Target, the bacterial medium/long-chain acyl-CoA thioesterase YigI: MDVGIVLKGCGPGWCETTLALQPRHLQQDAVVHAGVLGTMADHTAGGAGMTLMGAQEYVLTVEYKINLLRPATGSALFCRAEVLKPGSAVTVCESMVYAGSDAGGKLVAKATVTLAVMKKTG

Starting design, a 64-residue minibinder: SLEEKEALYLERARGAAAKFHARLDEEEREARRQGRELSDEEFDELVDSMQDQMEEIVERIFDQ

Predicted complex (target, then binder):
Amino acid sequence: MDVGIVLKGCGPGWCETTLALQPRHLQQDAVVHAGVLGTMADHTAGGAGMTLMGAQEYVLTVEYKINLLRPATGSALFCRAEVLKPGSAVTVCESMVYAGSDAGGKLVAKATVTLAVMKKTG
Amino acid sequence: SLEEKEALYLERARGAAAKFHARLDEEEREARRQGRELSDEEFDELVDSMQDQMEEIVERIFDQ
């Protein structure tokens, strides 16, 4: 299912995404579903982790904890994720989700995301 | 098979990650009770413990 998360940019150890909010993302009272916030935080953290992976590596999320800080409303979400500590087997990231089109909006969620480093077989 | 090894690896990684997240929560709460934030060194020690555990698991599963 395509949630609609769009890559805004990335670099070594970080990734930024946006999401234009649509009715399918919202629960009652036009508040964004917690699952959408979690998906955005997880997806963006995976992007950040991938920027530091070798050619034969990829990442899979094995756990994240998300803190839902404020109700998310409006027309867009923005997420920035950063690798906090890279590693050969696990990499830990932090995702910050904002209501709005950039980090100038209100912080609505923060997640700590643990990624397993996987090896490609060919 | 490689699929079986990857599945076992992910199972172990989930366990190691769950332990890390639980310890992180405990340490963050303790720091706040003391009126401070968790230090970078304290955070790194928790991640390093998880990383060390996972490196041993990789050797056992894949270096046989």

The site consisted of target strands and adjoining loops. Binder helix 1 lay across target L60, V62 to K65, T114 and M118, while helix 2 met target L84, K85, V90, V92 and the G87–A89 loop. All structures and outcomes here were computed, and none was confirmed by experiment.

## Trial 1: Y9I and H21S

With Y9I and H21S, the modelled interaction got much weaker. Binder I9 still touched target M118 but lacked tyrosine's hydrogen bonds to the A89 and V117 backbone. Binder H21 had rested against target E63, Y64 and T112 and hydrogen-bonded to T114; serine only bonded to E63. Both smaller side chains probably fitted less closely.

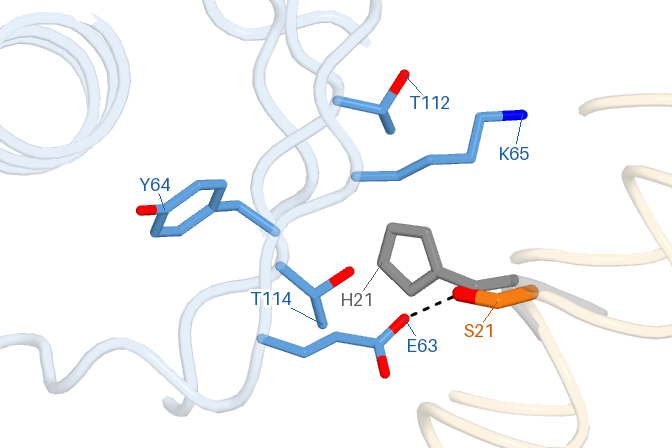
H21S beside target E63, Y64, T112 and T114, with the old side chain gray, the new one orange and target residues blue. Throughout, dashed lines are the polar contacts of just the one model drawn; a bond that most other predictions lack is treated as absent in the text.

## Trial 2: D25E and Q51D

D25E and Q51D left the modelled interaction essentially unchanged, and the parent sequence stayed. Binder E25 preserved the salt bridge to target K65. Binder Q51 had hydrogen-bonded to target S88 and the V90 backbone, whereas aspartate engaged the backbone of S88, A89 and V90, an arrangement that suits a carboxylate.

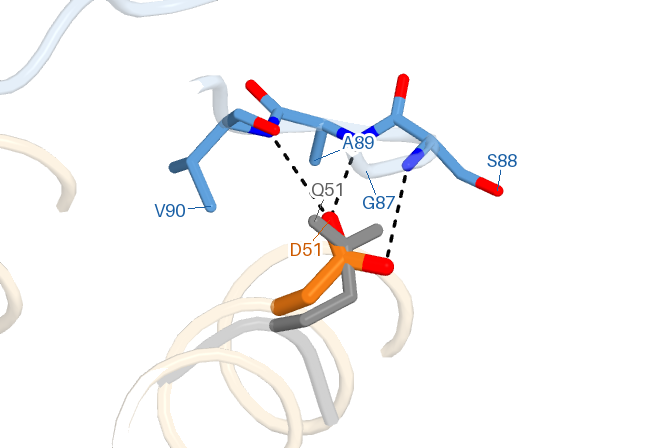
Q51D beside target G87, S88, A89 and V90.

## Trial 3: F43H and Q51E

F43H with Q51E was predicted to destabilize the complex severely. No reliable binding arrangement emerged. Polar histidine may have replaced binder F43 poorly against target L84, or glutamate may have placed its charge badly at the target's S88 loop.

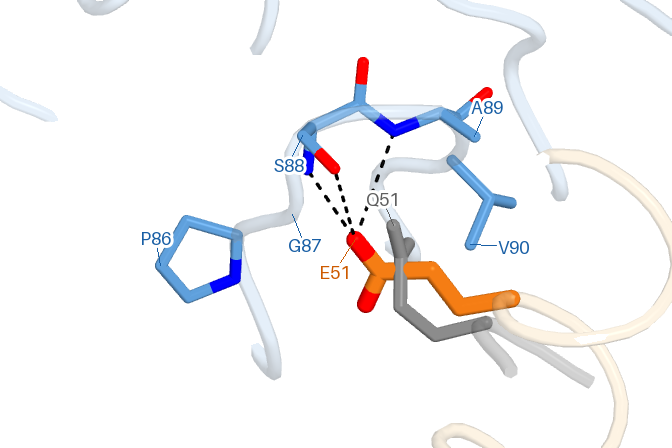
Q51E with target residues P86 through V90.

## Trial 4: R14I and M54I

The design carrying R14I and M54I was expected to be a far weaker binder, and its placement was uncertain. Binder R14 had leaned on target V62, and binder M54 on target A89. Short, branched isoleucines may have lacked the reach of those flexible chains.

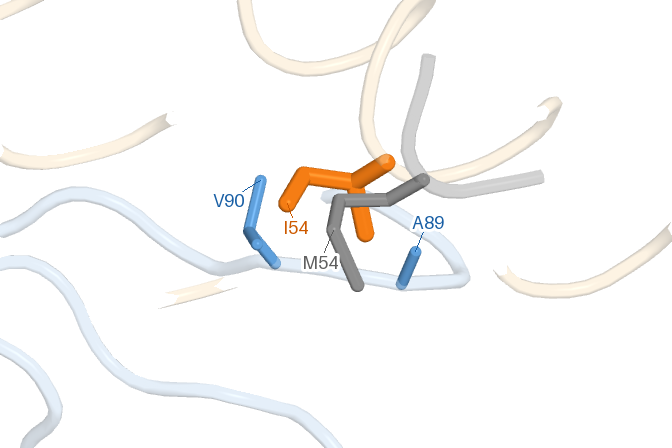
M54I near target A89 and V90.

## Trial 5: Y9H and A17G

Y9H and A17G made the modelled interaction much weaker. Binder H9 kept contact with target M118 but lost the backbone hydrogen bonds. Glycine removed binder A17's packing against target T114 and may also have loosened the helix. Either substitution could have been responsible.

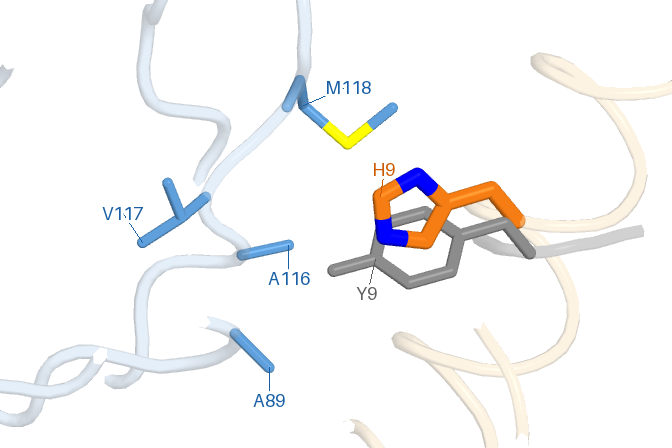
Y9H among target A89, V117 and M118.

## Trial 6: H21N and Q51D

Together, H21N and Q51D were predicted to destabilize the complex. Binder D51 bonded to the target backbone as in trial 2, but binder N21 only hydrogen-bonded to target E63, giving up Y64, T112 and T114. Since Q51D had been tolerated earlier, losing the histidine ring was the likelier cause.

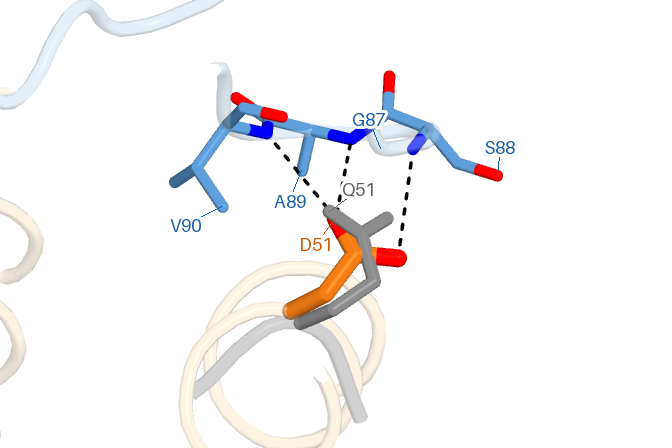
Q51D alongside target G87 through V90.

## Trial 7: E6L and A18I

The modelled interaction got far weaker with E6L and A18I. Binder residue 6 went from grazing target K119 and T121 to grazing M118, and binder residue 18 lost its backbone hydrogen bond with target E63. Neither hydrophobic side chain found substantial packing, and binder F20 also lost its hold on target V92.

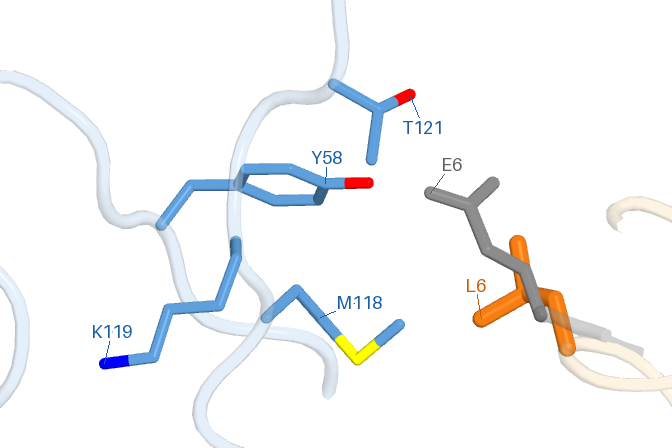
E6L near target Y58, M118, K119 and T121.

## Trial 8: L2V and F43Y

L2V and F43Y gave a design expected to be a much weaker binder. Valine lost binder L2's contact with target T121. Binder Y43 still lay against target L84, although binder Q51 no longer hydrogen-bonded to target S88. These modest changes did not readily explain so large a loss.

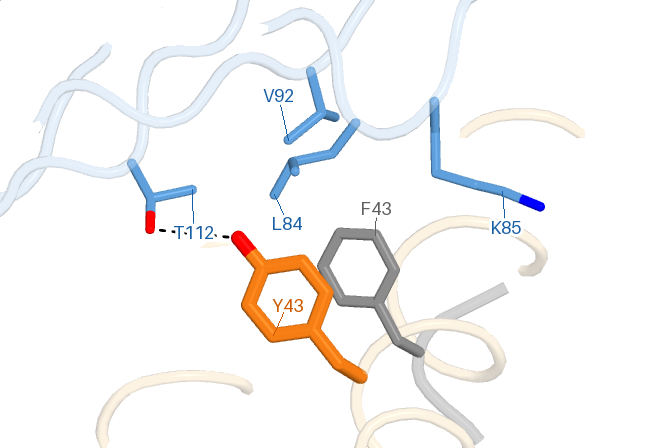
F43Y among target L84, K85, V92 and T112.

## Trial 9: E6T and Q51L

E6T and Q51L were predicted to destabilize the complex greatly, and the binder could not be placed reliably. Binder E6 had made little contact, so suspicion fell more on L51, whose side chain could not reproduce glutamine's hydrogen bonds to target S88 and V90.

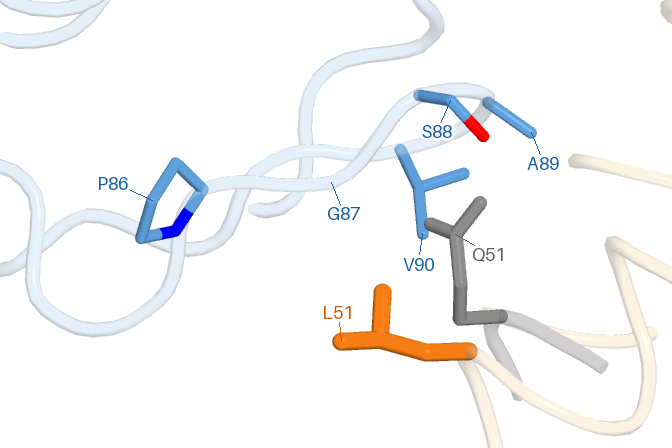
Q51L beside target P86 through V90.

## Trial 10: R29E and D48E

With R29E and D48E, the modelled interaction became much weaker. Replacing binder R29 removed a like charge near target K65, but glutamate formed no lasting contact there. Binder E48 lost aspartate's salt bridge to target K85, suggesting that side-chain length mattered as well as charge.

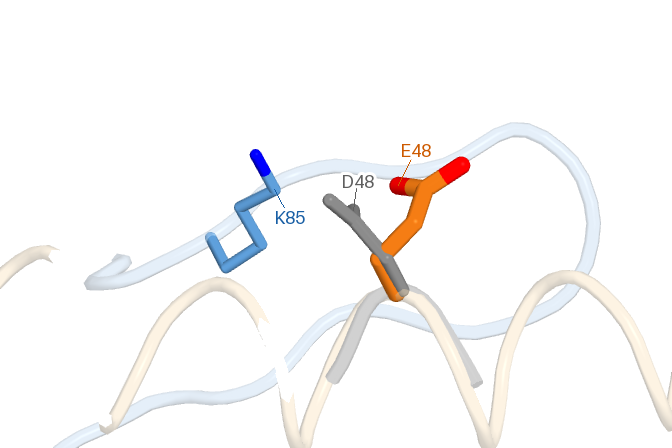
D48E next to target K85.

## Trial 11: H21W and Q51N

A far weaker binder was expected from H21W and Q51N. The predicted arrangement was too uncertain to read contacts from. Tryptophan may have been too bulky for histidine's place by target Y64 and T114, while asparagine offered the target's S88 loop neither glutamine's reach nor aspartate's charge.

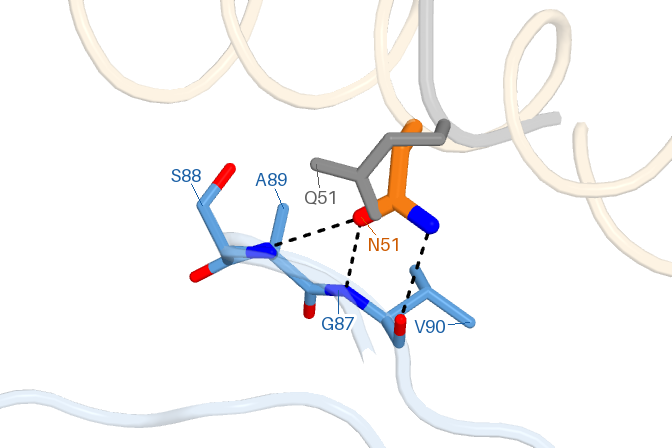
Q51N with target G87, S88, A89 and V90.

## Trial 12: A13G and M50I

A13G plus M50I was predicted to destabilize the complex heavily, leaving no dependable pose. Binder A13 had only brushed target V62 and A116, so glycine may have acted through helix stability. Isoleucine may have fitted poorly where binder M50 had covered target V90 and T114.

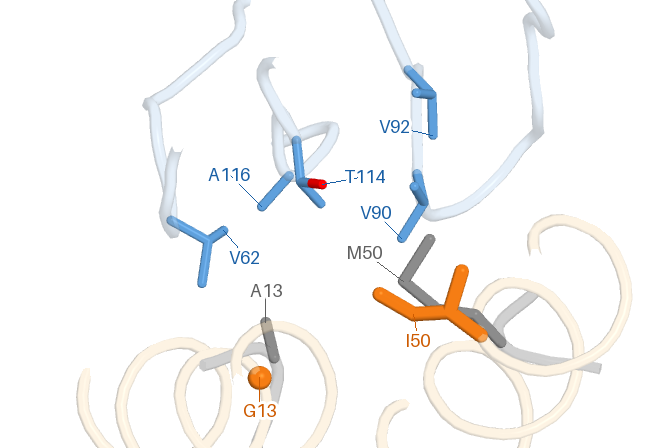
M50I and A13G with target V62, V90, T114 and A116.

## Trial 13: A17L and F43L

A17L and F43L weakened the modelled interaction sharply, and the binder's position was unresolved. Binder A17 had sat against target T114, where leucine may have been too large. Replacing binder F43 also removed the aromatic ring from beside target L84.

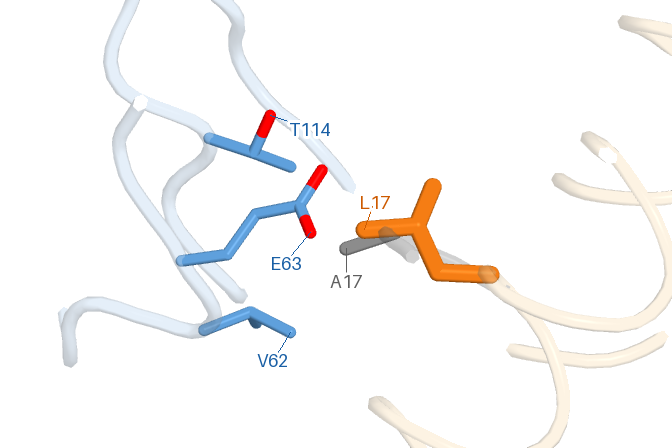
A17L near target V62, E63 and T114.

## Trial 14: A18R and Q51D

A18R and Q51D were predicted to stabilize the complex, and both entered the parent sequence. Binder R18 packed against target E63 and formed a salt bridge, where alanine had offered a backbone hydrogen bond. Binder D51 again engaged the target's S88–V90 backbone, while binder Y9 lost its bond to target V117. The contrast with trial 2 suggested a contribution from arginine, though neither substitution was tested alone.

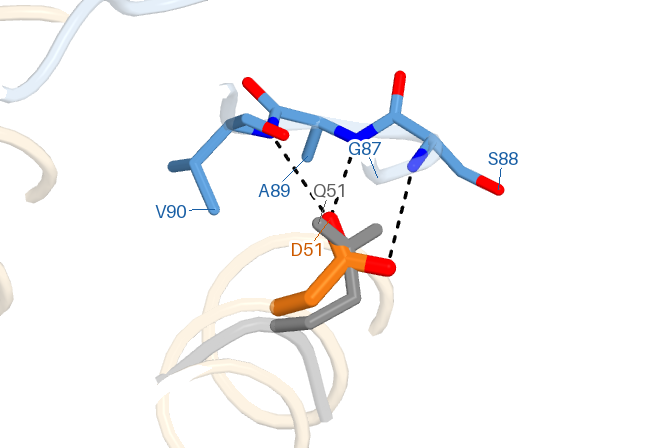
Q51D next to target G87 through V90.

## Trial 15: A17G and R18V

The variant with A17G and R18V was expected to be a weaker binder than the new parent sequence. Binder V18 could not keep the salt bridge to target E63, and binder G17 lost alanine's packing on target E63 and T114. Both replacements also favor helices less, which may have contributed.

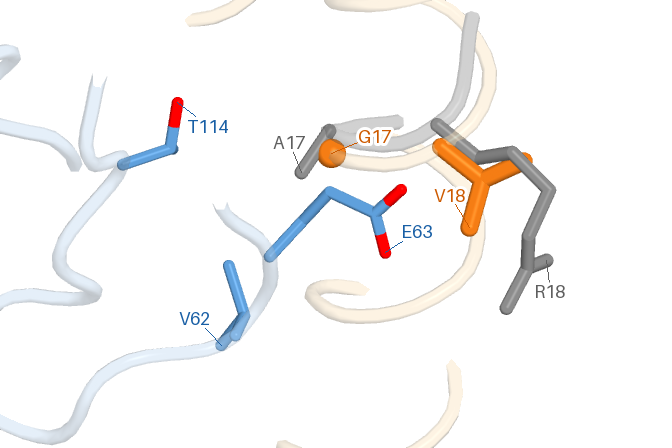
A17G and R18V beside target V62, E63 and T114.

## Trial 16: E6R and M54L

With E6R and M54L, the modelled interaction got stronger, and both were carried forward. Binder E6 had scarcely reached the target, whereas arginine lay along target M118 and hydrogen-bonded to the K119 and K120 backbone. Binder L54 only skimmed target A89 and V90, where methionine had packed against V90. The contacts pointed to arginine, without isolating its effect.

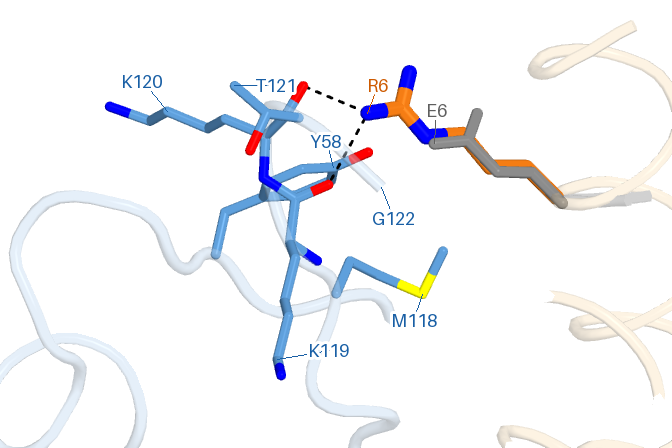
E6R among target M118, K119, K120 and T121.

## Trial 17: A17V and M50L

A17V and M50L were predicted to leave the complex about as stable, and were not kept. Binder V17 touched target V62 and T114 just as alanine had. Binder L50 retained target V90 but lost T114, perhaps offset by closer packing of binder L54 on target A89 and V90.

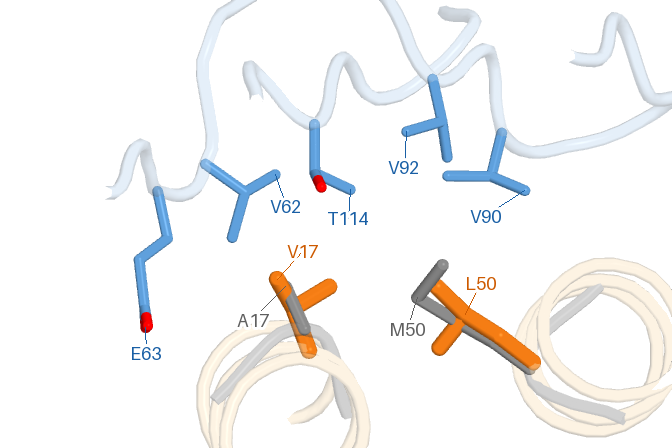
A17V and M50L with target V62, V90 and T114.

## The resulting design

The best design came from trial 16 and carried E6R, A18R, Q51D and M54L. It was expected to be a stronger binder than the start, and its interface was predicted with confidence.

Final sequence: SLEEKRALYLERARGAARKFHARLDEEEREARRQGRELSDEEFDELVDSMDDQLEEIVERIFDQ

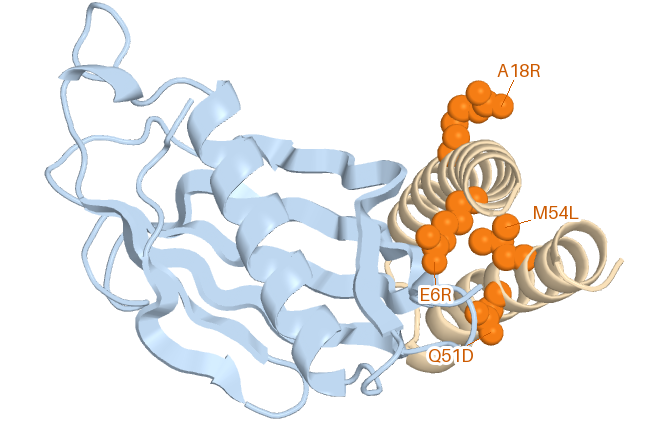
The whole final complex, with the target pale blue, the binder pale orange and side chains differing from the start as orange spheres.

## What the predictions favored

Substitutions came in pairs, so preferences at single positions remained inferences. On binder helix 1, the predictions favored arginine at 6, reaching the target K119–K120 backbone, and at 18, beside target E63, although the final structure showed a backbone hydrogen bond there instead of the salt bridge. They also favored binder Y9 on target M118, a compact alanine or valine at 17, and binder H21 against target Y64, T112 and T114.

On helix 2, they favored binder F43 and M50 over the target's L84, V90 and V92 patch, and aspartate or glutamine at 51 to hydrogen-bond around target S88. Target K65 paired with either acidic residue at binder position 25, while target K85 paired with aspartate at 48.

The substitutions to avoid, seen only in designs predicted to be weaker, included glycine at binder positions 13 or 17, leucine at 17, branched hydrophobic residues at 18, glutamate, leucine or asparagine at 51, and every tested replacement of binder Y9, H21 or F43.